The target is the CRISPR-associated endoribonuclease Cas2 from an unclassified Cenarchaeum: MRNRYIVCYDVADPKRLHKTYKKMNGYGDPVQYSVFQCELSDMELLYMQDDLNGILNLQEDRVLIVNTGPSGNDISKHISTIGAPLKSRGDSAIII

The starting binder is a nanobody: EVQLVESGGGLVQAGGSLRLSCVASGISVRNRIMAWYRQPPGNERDWVATISLTSIKYADSVKGRFTVSRDNAKNTLYLQMNSLEPEDTATYYCWDQRNNIWGQGTLVTVSS

Here is the predicted structure of the unmutated complex.
């Protein structure tokens, strides 16, 4: 079973920030700066978390991971945006 | 139904040692990202150590003095604390990263 996650990170060091961005592109798609949408199995989530624990300074950096439920769920009614619209990803976009 | 229960805290003199235990139920500690945090009196929780799949990381203030390990047979995470200092005084919490579940904590007091 795969769930859809919103992953937000706040990384203090520019080198770690770049590494985090590159790593996250292997797990999902950017929604906006430092925010990714990921569709992950339980094992893929574990691997992503392990990779991030290896890259981050766990005293300075933080990552928020929000499980929005199974990948097929439509959560658009719980999402609002201001300003330029976020990208739509076919019929299954999590954010717009 | 996931529960973490810490134990092993107490009063110890500076320079002493303690081993904290975190017994898990509802999950296996095997192949799981888990951590120890501590909350000094009147302060925010501070990260102490994380045991992940491929590494164990420690906060700079505890490196060389503290060791994390797990015992899969007892479903328990350990924190061995050596060369304790008064600034190590805190309530120590076990954390399961997957479920964002905390234990109730165990108090460690280090007297000078």
């Amino acid at each position: 079973m795969r769930n859809r996650y919103i992953v937000c990170y706040d990384v203090a060091d520019p080198k770690r920030l770049h590494k985090t961005y590159k790593k996250m592109n292997g797990y999902g798609d950017p929604v906006q700066y430092s925010v990714f949408q990921c569709e992950l199995s339980d094992m893929e989530l574990l691997y992503m978390q392990d990779d991030l624990n290896g890259i981050l300074n766990l005293q300075e950096d933080r990552v928020l991971i929000v499980n929005t439920g199974p990948s097929g769920n439509d959560i658009s009614k719980h999402i609002s945006t201001i300003g330029a619209p976020l990208k739509s990803r076919g019929d299954s976009a999590i954010i717009i | 139904e996931v529960q973490l229960v810490e134990s092993g805290g107490g009063l110890v003199q500076a320079g002493g040692s303690l081993r904290l235990s975190c017994v898990a139920s509802g999950i296996s500690v095997r192949n799981r990202i888990m951590a120890w945090y501590r909350q000094p009196p009147g302060n925010e929780r501070d990260w102490v150590a994380t045991i992940s799949l491929t590494s164990i990381k420690y906060a700079d203030s505890v490196k060389g003095r503290f060791t994390v390990s797990r015992d899969n047979a007892k479903n328990t995470l350990y924190l061995q604390m050596n060369s304790l200092e008064p600034e190590d005084t805190a309530t120590y919490y076990c954390w399961d990263q997957r479920n964002n579940i905390w234990g109730q904590g165990t108090l460690v007091t280090v007297s000078s």

The target site comprises helical residues Asp42, Leu45, Leu46, Tyr47, Gln49, Asp50, Asn53, Gly54 and Ile55, and loop residues Leu56, Leu58 and Gln59. All structures and binding effects here are predicted, not measured. Numbering is sequential along each chain, rather than following an antibody scheme. Each candidate is compared with the parent sequence, the best design so far.

## Serine at 53

What happens when we change the binder's leucine 53 to serine in CDR2? The starting design has no reliable placement on the target, so we cannot assign Leu53 any partners. The candidate ranks worse. It too lacks a dependable pose, leaving the drop unexplained.

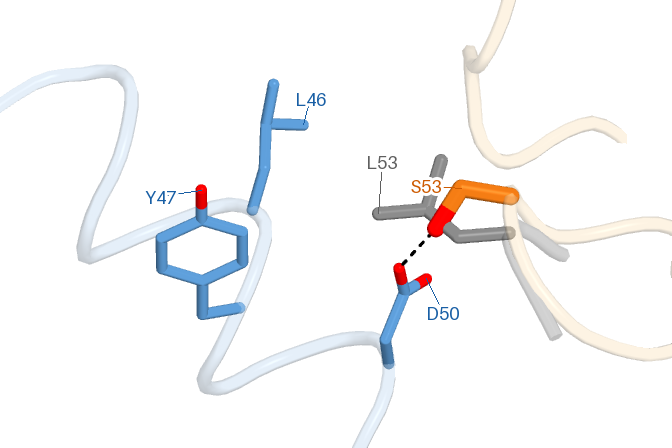
Leucine 53 to serine, with the old side chain gray, the new one orange, and target Leu46, Tyr47 and Asp50 blue. Here and below, any dashes link polar atoms that lie close in one sampled model; only those that persist from model to model count as bonds in the text.

## Lysine at 98

How about arginine 98 to lysine in CDR3, where the contacts are likewise unknown? Computed binding is essentially unchanged. The mutation keeps a long, positive side chain, docking remains uncertain, and the parent sequence stays.

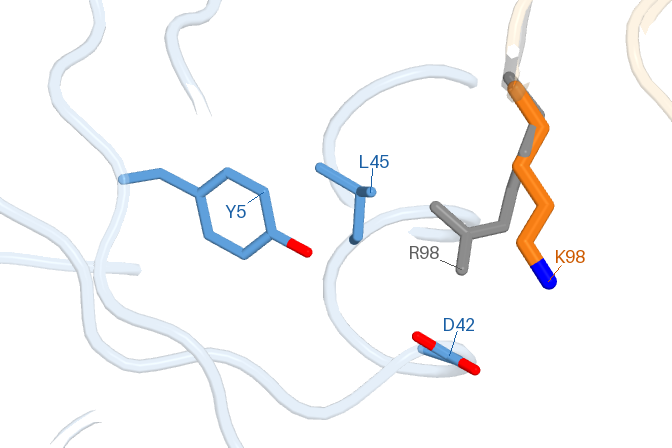
Arginine 98 to lysine, with target Tyr5, Asp42 and Leu45.

## Histidine at 52

Does it matter if we mutate serine 52 to histidine, at a CDR2 position with no established partners yet? This candidate is inferior by the score. A ring needs more room than a hydroxyl, but without a trustworthy pose, crowding is only a guess.

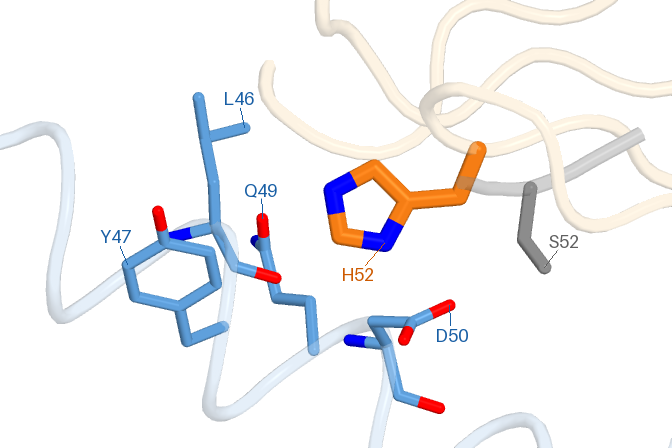
Serine 52 to histidine, with target Leu46, Tyr47, Gln49 and Asp50.

## Leucine at 50

What follows from threonine 50 to leucine, again in CDR2 and with no known contacts? The candidate ranks better and becomes the parent sequence. A credible pose appears, with Leu50 resting against target Asn53 and Leu58. The longer nonpolar side chain probably supplies a hydrophobic anchor.

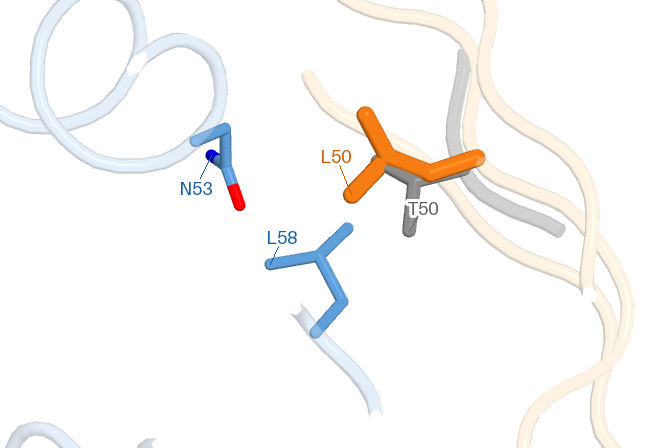
Threonine 50 to leucine, with target Asn53 and Leu58.

## Glutamate at 54

Thr54 in CDR2 lies against target Asp50 and hydrogen-bonds to it, including through the backbone. What does threonine 54 to glutamate do? Computed binding goes down sharply, and the pose becomes unreliable. Replacing a hydroxyl with a carboxylate likely removes a hydrogen bond and puts two negative charges together.

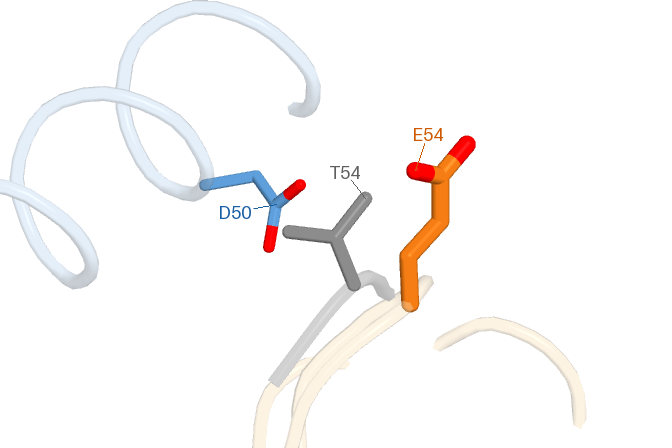
Threonine 54 to glutamate, with target Asp50.

## Leucine at 98

Arg98 now forms a salt bridge with target Asp42 and touches Leu45. Where does arginine 98 to leucine take us? The candidate is superior by the score, and we carry it forward. The salt bridge is gone, but Leu98 meets both Leu45 and Leu46 of the target. Covering these leucines seems worth more than an ion pair that must compete with water.

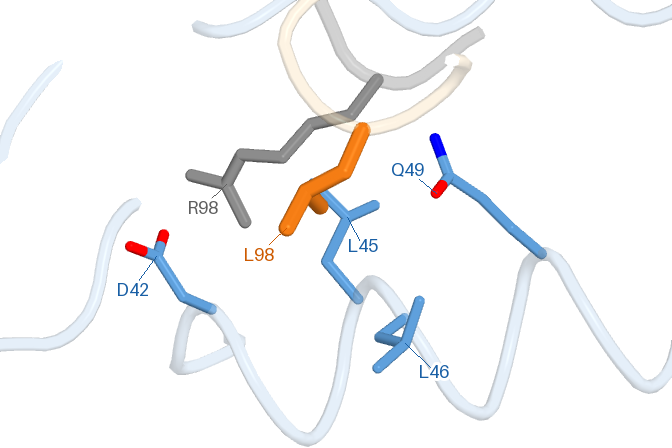
Arginine 98 to leucine, with target Asp42, Leu45, Leu46 and Gln49.

## Glutamate at 59

The binder's Ala59, in CDR2, only grazes target Gln59. What comes of alanine 59 to glutamate? It ranks worse. Glu59 makes fuller contact with the glutamine, but binder Lys57 loses its contact with target Leu58. The larger residue may gain locally while disturbing its neighbours.

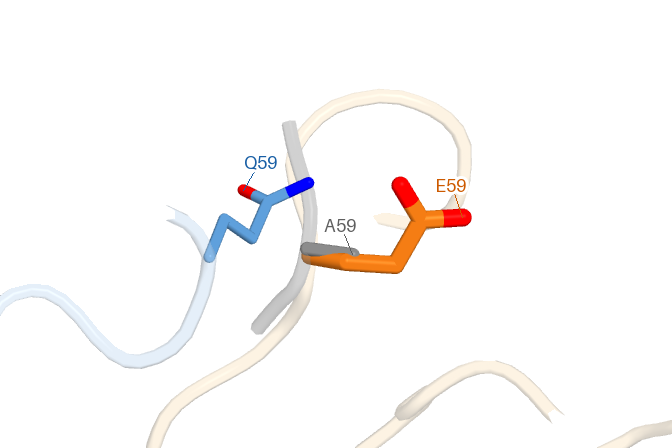
Alanine 59 to glutamate, with target Gln59.

## Leucine at 59

And alanine 59 to leucine, at that same glancing contact with target Gln59? The candidate is far inferior by the score. It has no convincing pose, suggesting that this position accommodates extra bulk poorly, charged or not.

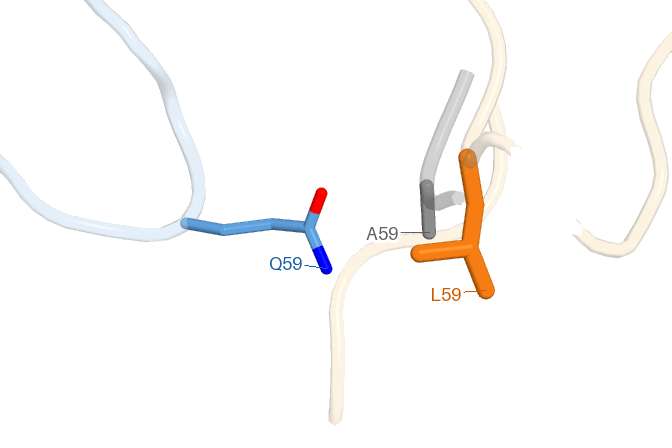
Alanine 59 to leucine, with target Gln59.

## Isoleucine at 50

Binder Leu50 sits against target Asn53 and Leu58. How does leucine 50 to isoleucine compare? Computed binding falls steeply, and the docking is no longer dependable. Isoleucine, like the original threonine, branches close to the backbone, so leucine's shape probably matters as well as its hydrophobicity.

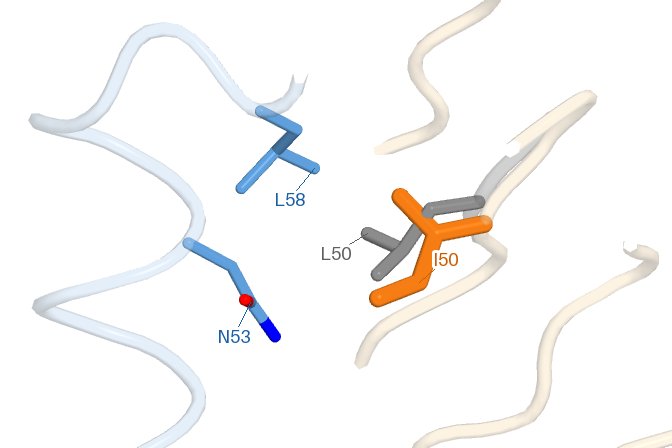
Leucine 50 to isoleucine, with target Asn53 and Leu58.

## Valine at 33

In CDR1, Ile33 touches target Leu46, Gln49 and Asp50. What is the effect of isoleucine 33 to valine? The candidate ranks much worse, with no reliable pose. Valine is one carbon shorter and may fail to reach the helix, while offering no polar interaction in return.

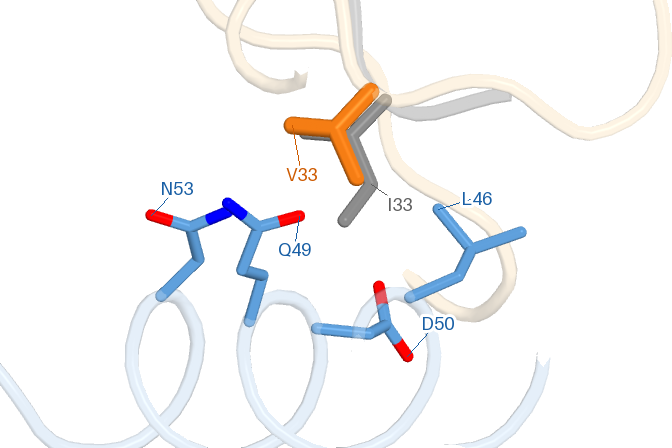
Isoleucine 33 to valine, with target Leu46, Gln49, Asp50 and Asn53.

## Asparagine at 54

Return to Thr54 and its hydrogen bonds with target Asp50. What about threonine 54 to asparagine? Computed binding goes down. Asn54 merely brushes the aspartate, and its hydrogen bonds are missing. An amide can donate such bonds, but apparently lacks the geometry that threonine provides here.

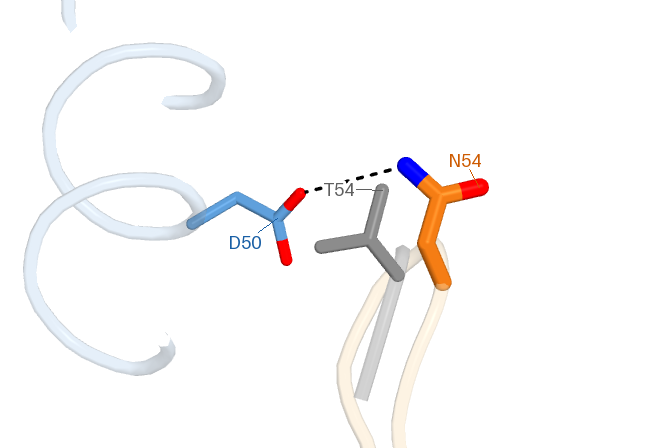
Threonine 54 to asparagine, with target Asp50.

## Histidine at 53

Binder Leu53 nestles against target Leu46, Tyr47 and Asp50, with a backbone hydrogen bond to the aspartate. How does leucine 53 to histidine fare? It ranks far worse, and the placement becomes uncertain. A flat, polar ring is probably a poor match for this largely nonpolar patch.

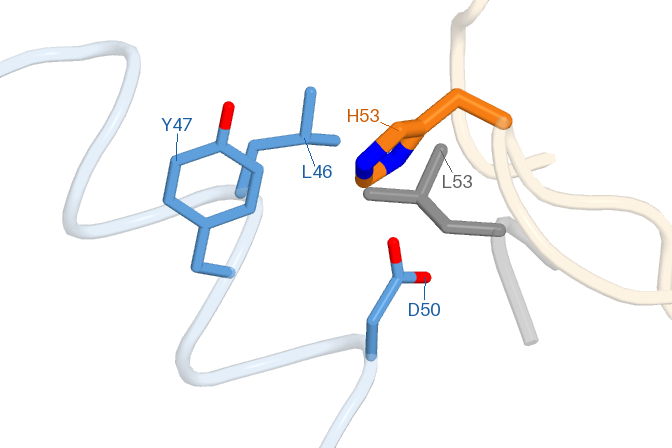
Leucine 53 to histidine, with target Leu46, Tyr47 and Asp50.

## Asparagine at 59

What if we mutate alanine 59 to asparagine, at the light contact with target Gln59? The result is inferior by the score. Asn59 still only skims the glutamine. Meanwhile, binder Thr54 loses its packing and backbone hydrogen bond with target Asp50, and binder Lys57 loses its hydrogen bond to the target's Gly54 backbone. This suggests a shift in how CDR2 sits.

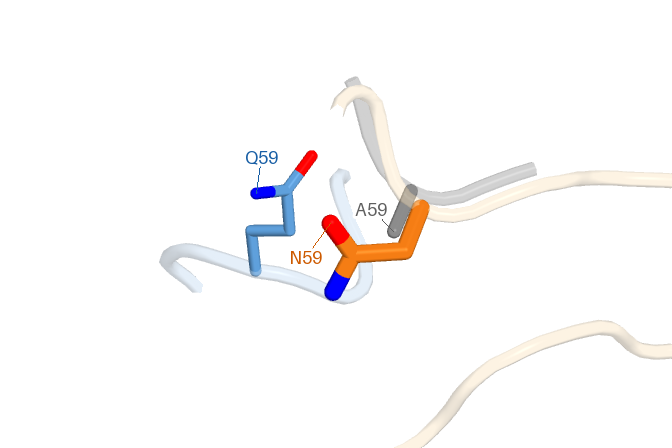
Alanine 59 to asparagine, with target Gln59.

## Serine at 30

Arg30 in CDR1 has no persistent contact with the target. What does arginine 30 to serine bring? Computed binding goes up, making this the new parent sequence. Ser30 has no lasting partner either, and binder Lys57 loses contact with target Leu58, so the contacts do not explain the gain.

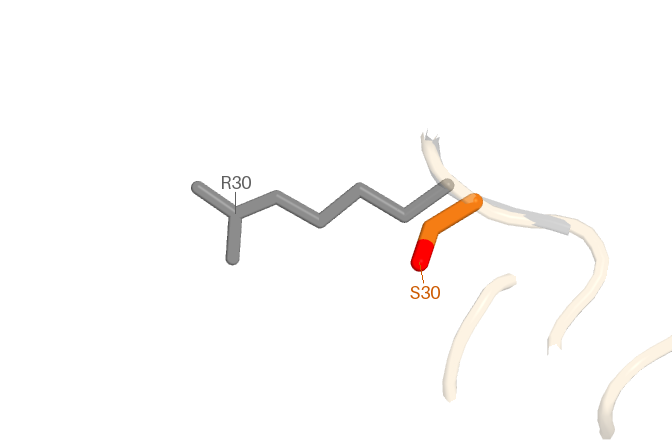
Arginine 30 to serine, with no target residue close enough to be drawn.

## Proline at 59

Ala59 still makes only slight contact with target Gln59. How does alanine 59 to proline turn out? The candidate ranks much worse. Pro59 presses against the glutamine, but binder Asp60 loses its backbone hydrogen bond to that residue, and binder Lys57 no longer rests on target Gly54. Proline's ring may distort the backbone, and like the other replacements, it is larger than alanine.

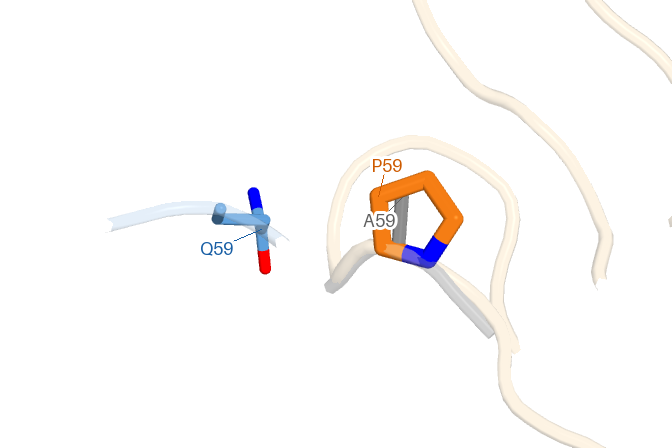
Alanine 59 to proline, with target Gln59.

## Phenylalanine at 53

Consider Leu53 again, against target Leu46, Tyr47 and Asp50. What happens with leucine 53 to phenylalanine? Computed binding drops a long way. Phe53 touches the same residues but lacks the backbone hydrogen bond to Asp50. Binder Thr54 also loses its backbone bond and packing there, and binder Lys57 loses packing with target Gly54. A new backbone hydrogen bond between binder Gln97 and target Gln49 does not compensate. The ring likely pushes CDR2 out of position.

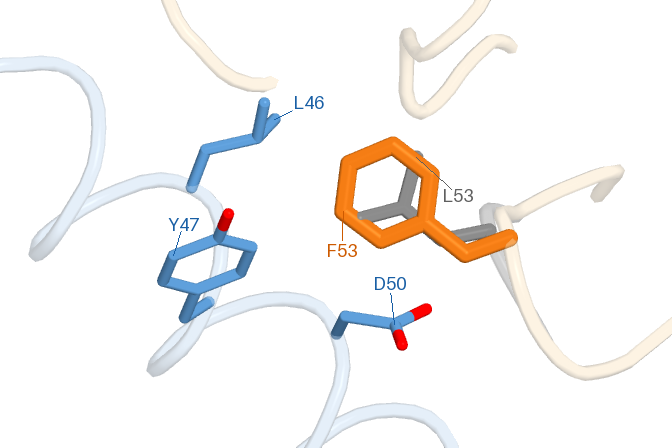
Leucine 53 to phenylalanine, with target Leu46, Tyr47 and Asp50.

## Leucine at 97

Gln97 in CDR3 leans on target Gln49 and hydrogen-bonds to target Asn53. What does glutamine 97 to leucine give us? The candidate is greatly inferior by the score and has no trustworthy pose. Leucine's side chain cannot form hydrogen bonds, which probably matters opposite two amides.

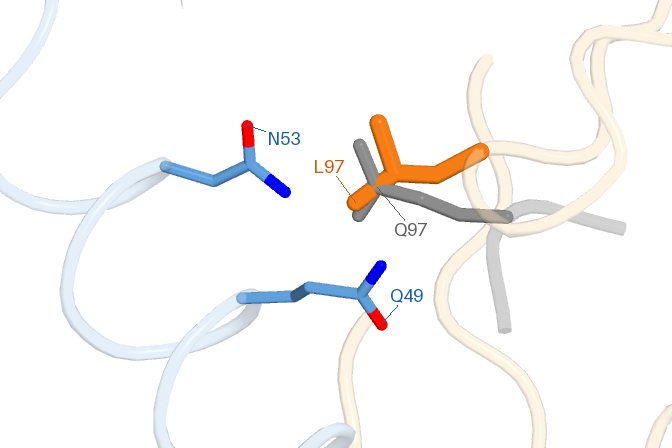
Glutamine 97 to leucine, with target Gln49 and Asn53.

## Asparagine at 33

Ile33 lies against target Leu46, Gln49 and Asp50. How does isoleucine 33 to asparagine perform? It ranks better, and we keep it. Asn33 gives up contact with Gln49, stays against Asp50 and hydrogen-bonds to the backbone of Leu46. Asparagine reaches further than valine, and its amide likely suits these partly polar surroundings better than isoleucine does.

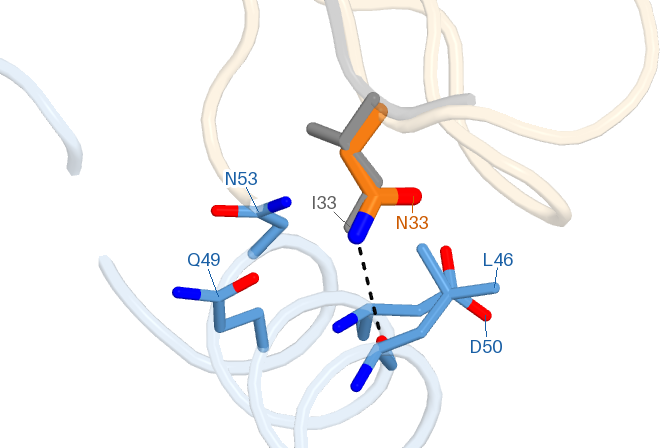
Isoleucine 33 to asparagine, with target Leu46, Gln49, Asp50 and Asn53.

## What the target wants

The best design overall carries arginine 30 to serine, isoleucine 33 to asparagine, threonine 50 to leucine and arginine 98 to leucine: EVQLVESGGGLVQAGGSLRLSCVASGISVSNRNMAWYRQPPGNERDWVALISLTSIKYADSVKGRFTVSRDNAKNTLYLQMNSLEPEDTATYYCWDQLNNIWGQGTLVTVSS

It ranks far better than the start, and its interface is predicted with confidence.

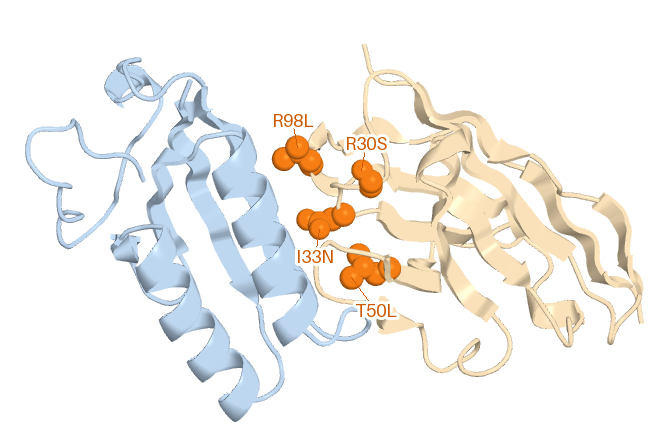
The final complex, with the target pale blue, the binder pale orange and side chains that differ from the start as orange spheres.

The predictions favor leucine at three binder positions: 50 against target Asn53 and Leu58, 53 against Leu46 and Tyr47, and 98 against Leu45 and Leu46. They also favor precisely placed hydrogen bonds. Target Asp50 is the hub, bonding with binder Ser52, Thr54 and the Leu53 backbone, while binder Asn33 engages the target's Leu46 backbone and Gln97 engages Asn53.

Binder Lys57 hydrogen-bonds to the backbone of target Asn53, Gly54 and Leu56. In the framework, Trp47 covers target Leu58 and Gln59, and Asp60 adds a backbone hydrogen bond to Gln59, though no candidate tests these three binder positions. Serine is preferred to arginine at 30, for unclear reasons.

For predicted binding, avoid an acid facing target Asp50, rings at binder positions 52 and 53, serine at 53, early branching at 50, valine at 33, asparagine at 54 and leucine at 97. Keep position 59 small, since every replacement tried for its alanine ranks worse, even those that touch the target more.